The target is a nucleic acid-binding protein from Chromatiaceae.

Target sequence: MPDTICNTSPLIALDNIGLLGLLEGVYGRVLVAEEVRNEFGSGLPGWIDVVPVQNRNLIRALQLSIDLGESATLALAMERQDARVILDDLKGRKAAQRLGVSFTGLLGVAIKGKQMGVIESVDNVMTRLKQEAPTQSVGASWGEPQGAQR

Starting minibinder sequence: MSRRERRREIVEELKRAARGLEKLDPKYARKIIAIAESGKLKDDELENAILDAEDVLQENGDVKELFKEIKKLL

Predicted structure:
């Protein structure tokens, strides 16, 4: 089974709606880079493993194009034999594609959660993610417009 | 291919993907179809949505070949 490595933004988004446990329900154990743990800023549940990235020069190189959490997430994924990353941002996803790193997003997580019976409604989860996360990167990926943001 | 033509093709693929979700979550599928038809998505939002659709539909195999062609447009 592939390692599942989560970026900062999806962690914060799920935490904001009280559904961080969706990740455990779908994947069991989840990895995060130390840089992601630091950006999250709060304590992490025991089913999230914090793993140091060995190739720190790769993090610095990727940071020319994408943010620190994404850079560390992708660098960690490249150190694993078989890994998938959770990313919602387009720039991070384009970087993953160029590096050959498999990715999913919060929509994919919600769909798997529905299929496994962890959640009852994809629509409910995606609506809550959009309402509690005012950024256009979360919940907007399936074509929800950036609504009436001020 | 022009930007407008690329957008139309991406929108139709989003609608196809959303129809593939109808049995799983019909309310969400209908919402995505309506949003795709609205014409209100920015280019980056459309690109990101097609990447989500590709991820979601890999288990349903039927559209993998079509997403390969769409990726050439992105």
């Amino acid at each position: 089974m592939p390692d599942t490595i989560c970026n900062t933004s999806p962690l914060i988004a799920l935490d904001n709606i009280g559904l961080l446990g969706l990740l455990e329900g779908v994947y069991g154990r989840v990895l995060v880079a130390e840089e992601v743990r630091n950006e999250f800023g709060s304590g992490l549940p025991g089913w999230i493993d914090v793993v140091p990235v060995q190739n720190r020069n790769l993090i610095r190189a990727l940071q020319l194009s994408i943010d620190l959490g994404e850079s560390a997430t992708l660098a960690l994924a490249m150190e694993r034999q078989d890994a998938r990353v959770i990313l919602d941002d387009l720039k991070g996803r384009k970087a993953a594609q160029r590096l050959g790193v498999s990715f999913t997003g919060l929509l994919g997580v919600a769909i798997k959660g529905k299929q496994m019976g962890v959640i009852e409604s994809v629509d409910n989860v995606m609506t809550r993610l959009k309402q509690e996360a005012p950024t256009q990167s979360v919940g907007a990926s399936w074509g929800e417009p950036q609504g009436a943001q001020r | 291919m022009s930007r407008r033509e690329r957008r139309r093709e991406i929108v139709e693929e989003l609608k196809r993907a959303a129809r593939g979700l109808e049995k799983l979550d019909p309310k969400y599928a209908r919402k995505i179809i309506a949003i795709a038809e609205s014409g209100k998505l920015k280019d980056d939002e459309l690109e990101n949505a097609i990447l989500d659709a590709e991820d979601v539909l890999q288990e349903n195999g039927d559209v993998k070949e079509l997403f390969k062609e769409i990726k050439k447009l992105l």

All structures and changes in binding described here are computed predictions, not measurements.

Round 1 tests L51A on the starting design, the first baseline, and the predicted effect is strongly negative. L51, in the binder's third helix, rests against target R93 and F103, whereas the alanine variant finds no reliable placement. A methyl group is probably too small to cover this surface, and leucine stays.

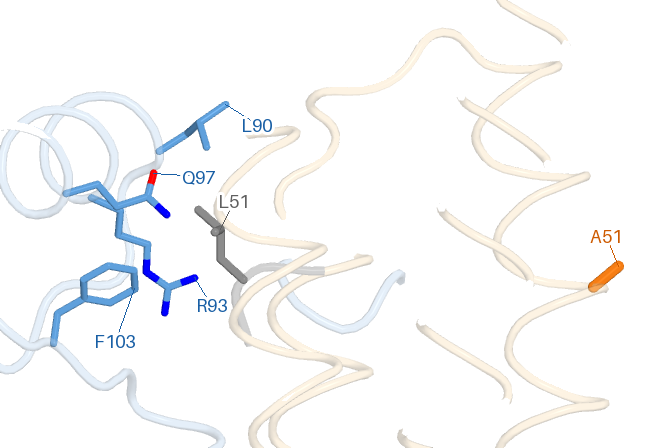
L51A overlaid on the earlier pose near target L90, R93, Q97 and F103, with the old side chain gray, the new orange and target residues blue. Only one of the repeated predictions is pictured each time, with dashes for its possible hydrogen bonds; the text follows the consensus of the predictions, so the two can differ.

Round 2 tries E45Q, which is predicted to be harmless but no improvement. In helix 3, the glutamate only grazes target S141 and E144, while glutamine leans on target P145. The charge seems dispensable, and the baseline stands.

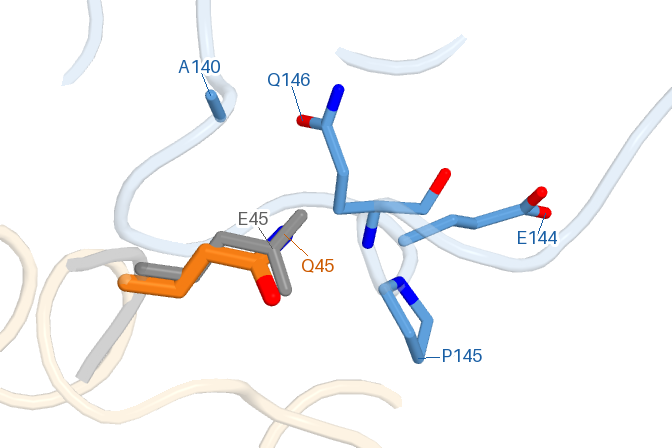
E45Q beside target A140, E144, P145 and Q146.

In round 3, L24E+D52E is expected to hurt badly. Binder L24, in helix 1, lies against target I111, K114 and Q115, and binder D52 forms a salt bridge with target R93 beside L107 and W142. The variant has no dependable binding mode and is dropped. Placing a charge against I111 may be costly, but the two mutations are not separated.

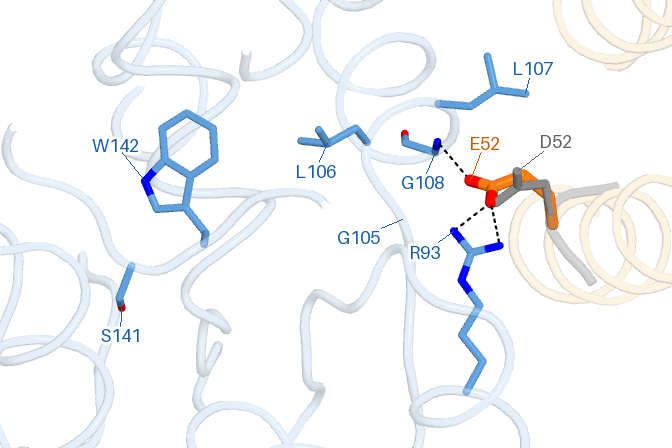
D52E with target R93, G105 to G108, S141 and W142.

Round 4 introduces I10L+Q58E, and the result is expected to be a stronger binder. Neither position, in helices 1 and 3 respectively, makes lasting contact with the target before or after, so the contacts do not explain the gain. Both mutations enter the baseline.

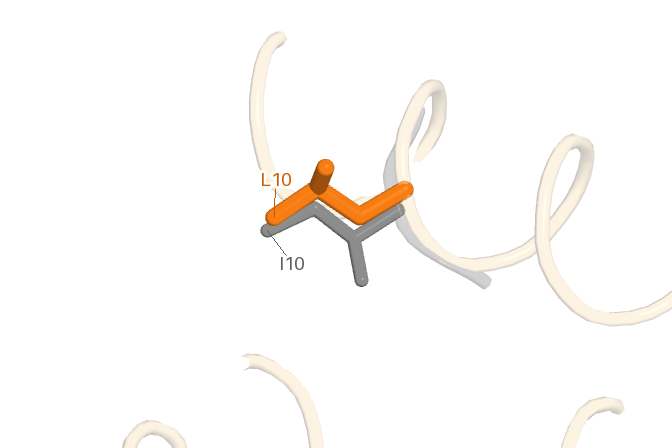
I10L, with no target residue near enough to be drawn.

For E45P+D52P, in round 5, the predicted effect is severely negative. Binder E45 has no steady partner in this baseline, but D52 pairs with target R93 and touches L107. No credible complex forms, and the pair is discarded. Proline lacks the backbone NH that a helix needs, so either substitution could disturb helix 3.

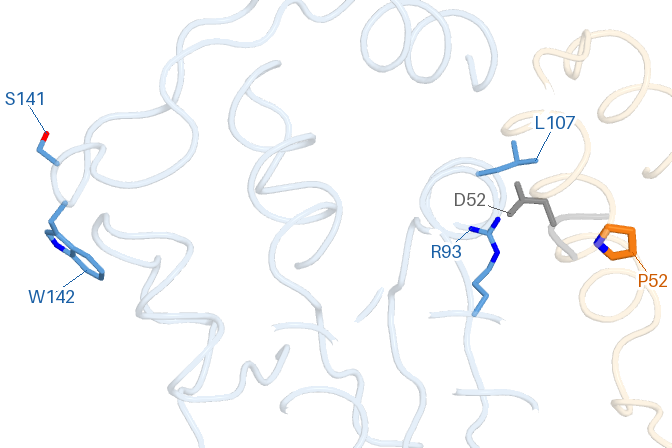
D52P among target R93, L107, S141 and W142.

Round 6 brings D25H+A53F, predicted to be very harmful. Binder D25, in a loop, forms a salt bridge with target K114 and a hydrogen bond to the V122 backbone, and histidine keeps neither. Phenylalanine at 53 merely brushes target S141, where alanine had no steady contact. The binder shifts, losing contacts made by its L24 and Y28. Lost charge or added bulk could be responsible, and neither mutation is kept.

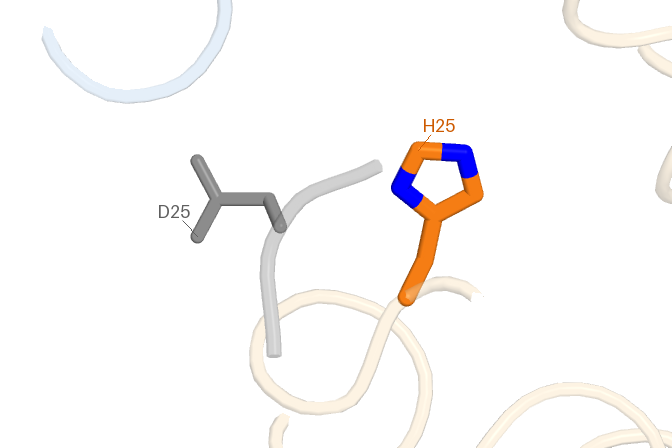
D25H with the old binder overlaid on the new pose and no target residue close enough to draw.

In round 7, K27L+N60M is predicted to be about neutral. Leucine at 27, in helix 2, still touches target D123 but gives up lysine's salt bridge, while either residue at 60 only skims target Q115. That bridge appears expendable, at least in this pairing. The baseline is unchanged.

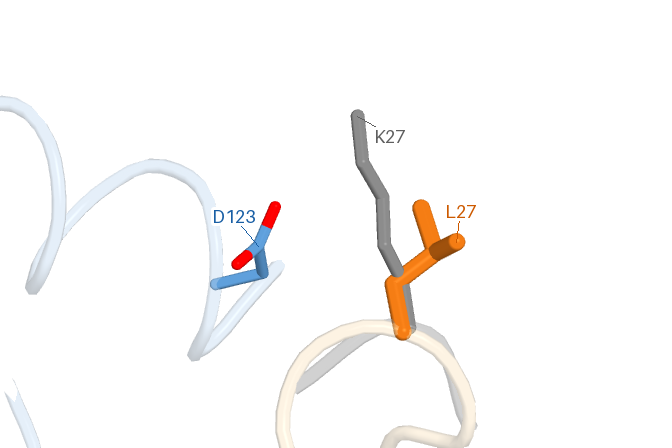
K27L next to target D123.

Round 8 tests L51Q, giving what is expected to be a much weaker binder. Glutamine roughly preserves leucine's size but offers a polar amide to target F103 and R93, and no convincing pose results. Together with L51A, this suggests that the site needs both bulk and hydrophobicity. Leucine is retained.

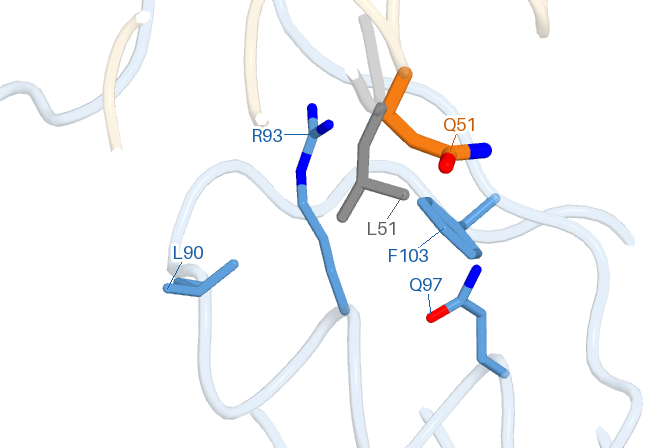
L51Q facing target L90, R93, Q97 and F103.

Round 9 tries D55S, which is expected to help. The aspartate, in helix 3, hydrogen bonds to target T104, whereas serine sits against F103. The binder shifts, so that its N48 gains contact with target D89 and a hydrogen bond to the L90 backbone, and its D52 settles against R93. These gains may outweigh the hydrogen bonds lost from binder L24 and D25 to target K114 and V122. D55S joins the baseline.

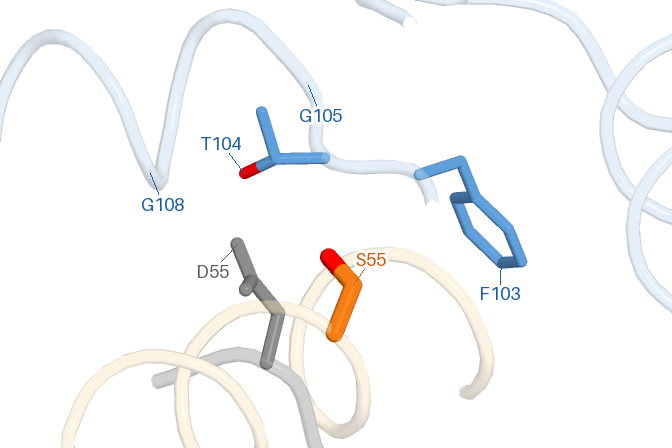
D55S near target F103, T104, G105 and G108.

With I32V+L51Q, in round 10, the predicted effect is sharply negative. Binder I32, in helix 2, contacts target W142 in the baseline, and L51 still covers R93 and F103. The variant cannot be placed reliably and is set aside. L51Q alone was enough for such a loss, so little is learned about I32V.

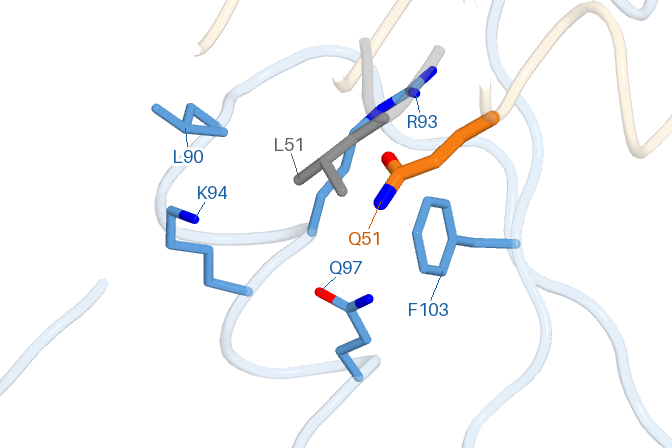
L51Q with target L90, R93, K94, Q97 and F103.

In round 11, I35V is predicted to be harmless, without benefit. Shortening this helix 2 side chain removes its contact with target W142, which therefore seems to contribute little. The baseline keeps isoleucine.

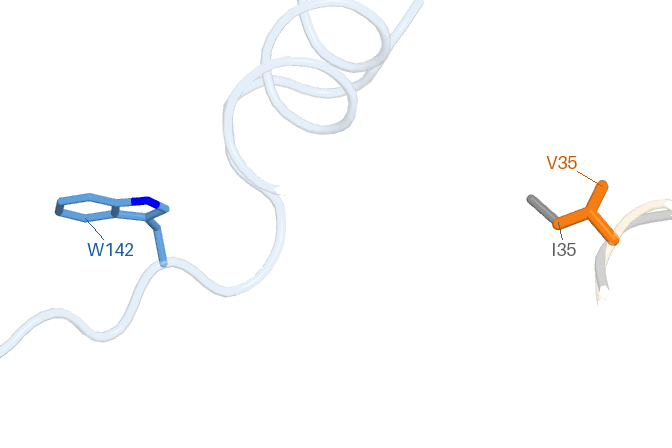
I35V beside target W142.

Round 12 combines L14P+E59D and is expected to hurt greatly. Binder E59, in helix 3, forms salt bridges with target R84 and K112 and a hydrogen bond to T104, while binder L14 has no steady target contact. No trustworthy pose emerges, and the baseline holds. Proline may disrupt helix 1, aspartate may fall short of its partners, or both.

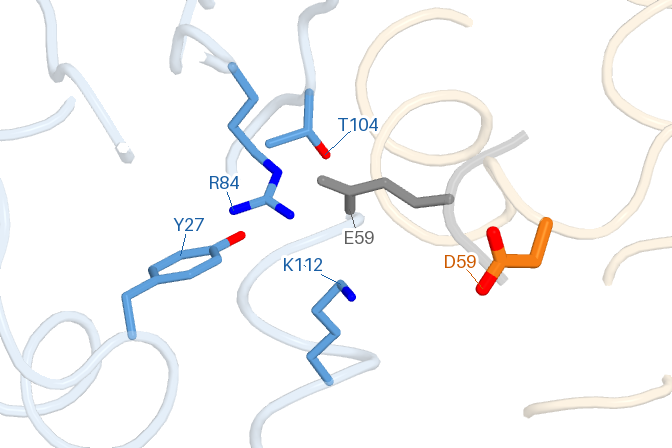
E59D overlaid on the earlier pose, with target Y27, R84, T104 and K112.

Round 13 introduces E45L, which is predicted to be harmful. Neither side chain holds a target contact, yet the binder adopts a different pose. Local contacts offer no explanation, and the mutation is dropped.

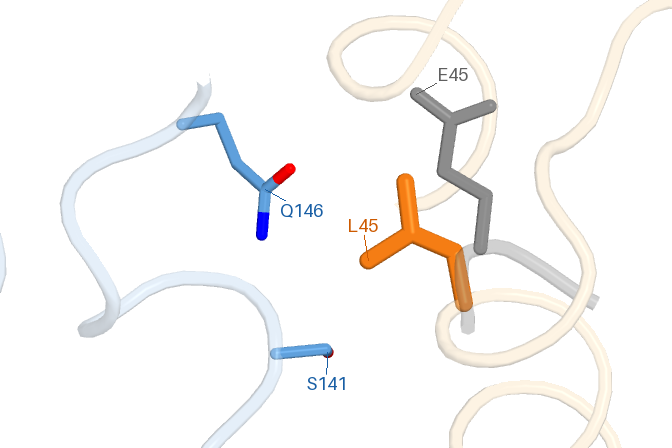
E45L near target S141 and Q146, with the old binder overlaid on the new pose.

The round 14 variant, S55D+E59D, is expected to be a weaker binder. Aspartate at 55 restores the hydrogen bond to target T104, but the contacts that binder N48 and D52 gained in round 9 disappear. The shorter acid at 59 loses target R84, T104 and K112. Undoing D55S could by itself account for the decline, leaving the cost of E59D uncertain. Neither is adopted.

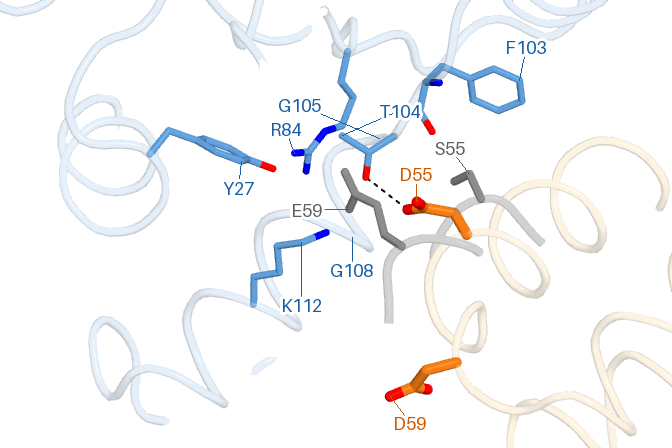
S55D+E59D amid target residues including R84, F103, T104 and K112.

Round 15 tests E45I, and the predicted effect is heavily negative. Isoleucine makes glancing contact with target A140, where glutamate had no partner, and the binder shifts, again losing the round 9 gains at N48 and D52. Since glutamine is tolerated and leucine is not, position 45 may need to remain polar. Glutamate stays.

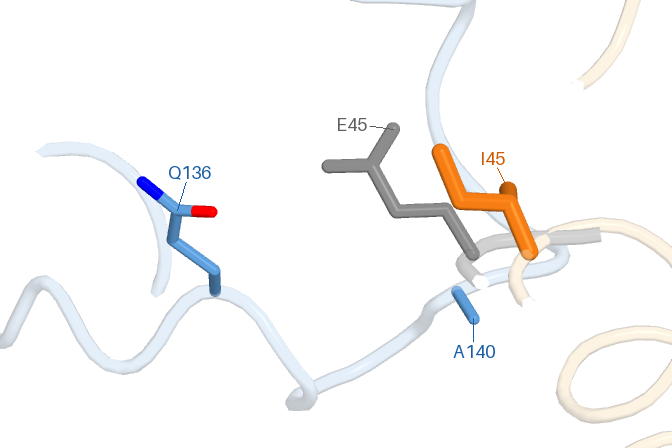
E45I near target Q136 and A140.

In round 16, D52E+A53V is predicted to be helpful. Glutamate keeps the salt bridge with target R93 and adds hydrogen bonds to the backbone of L106 and L107, plausibly through its longer reach. Valine meets target W142, which alanine did not steadily touch, and binder Y28 also gains that contact, although binder L24 leaves target I111. Neither mutation can be credited alone, but the result points to L24E as the likelier problem in round 3. The pair is carried forward.

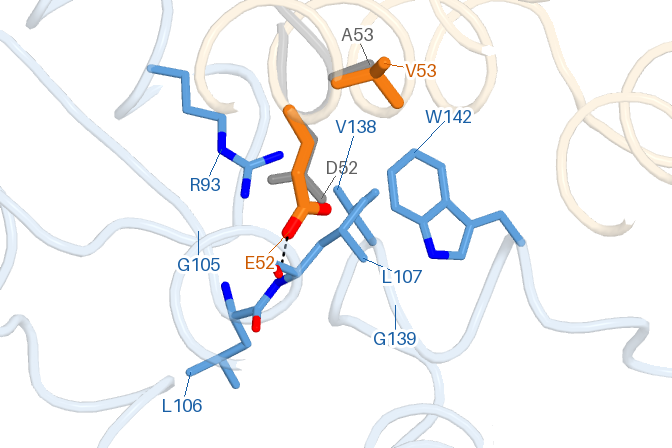
D52E+A53V among target residues including R93, L106, L107 and W142.

The best design overall carries I10L+D52E+A53V+D55S+Q58E. It has a confidently modelled interface and is expected to be a much stronger binder than the starting design.

Final sequence: MSRRERRRELVEELKRAARGLEKLDPKYARKIIAIAESGKLKDDELENAILEVESVLEENGDVKELFKEIKKLL

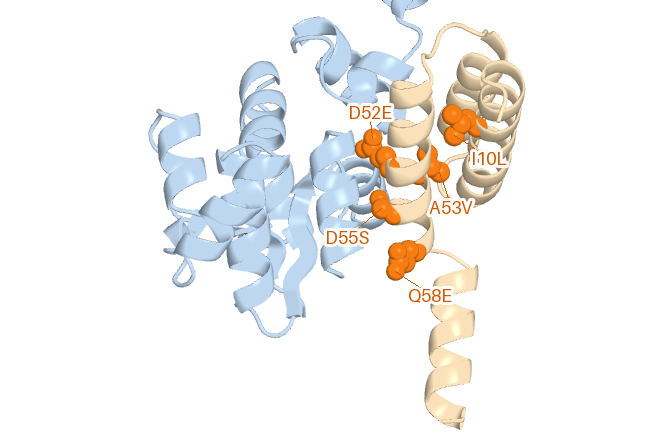
The whole final complex, with the target pale blue, the binder pale orange and side chains that differ from the start as orange spheres.

For this target, the predictions favor a third helix that combines hydrophobic packing with long acidic side chains. The clearest requirement is leucine at 51, against target R93 and F103, and serine is preferred to aspartate at 55. Glutamate at 52 and valine at 53 are favored as a pair, engaging target R93, the L106 and L107 backbone, and W142. Glutamate at 59 reaches target R84 and K112 where aspartate does not.

Other positions carry the modelled interface without having been tested singly. Binder N48 hydrogen bonds to target D88, L90 and R93, binder Y28 lays its aromatic ring among target L107, V122, M126 and W142, and binder D25, K31 and E47 complement the charges of target K114, D123 and K94. The predictions argue against a small or polar residue at 51 and a hydrophobic one at 45. Less certainly, because the evidence comes from paired mutations, they also disfavor prolines within the helices, an acid at 24, and histidine at 25 together with phenylalanine at 53.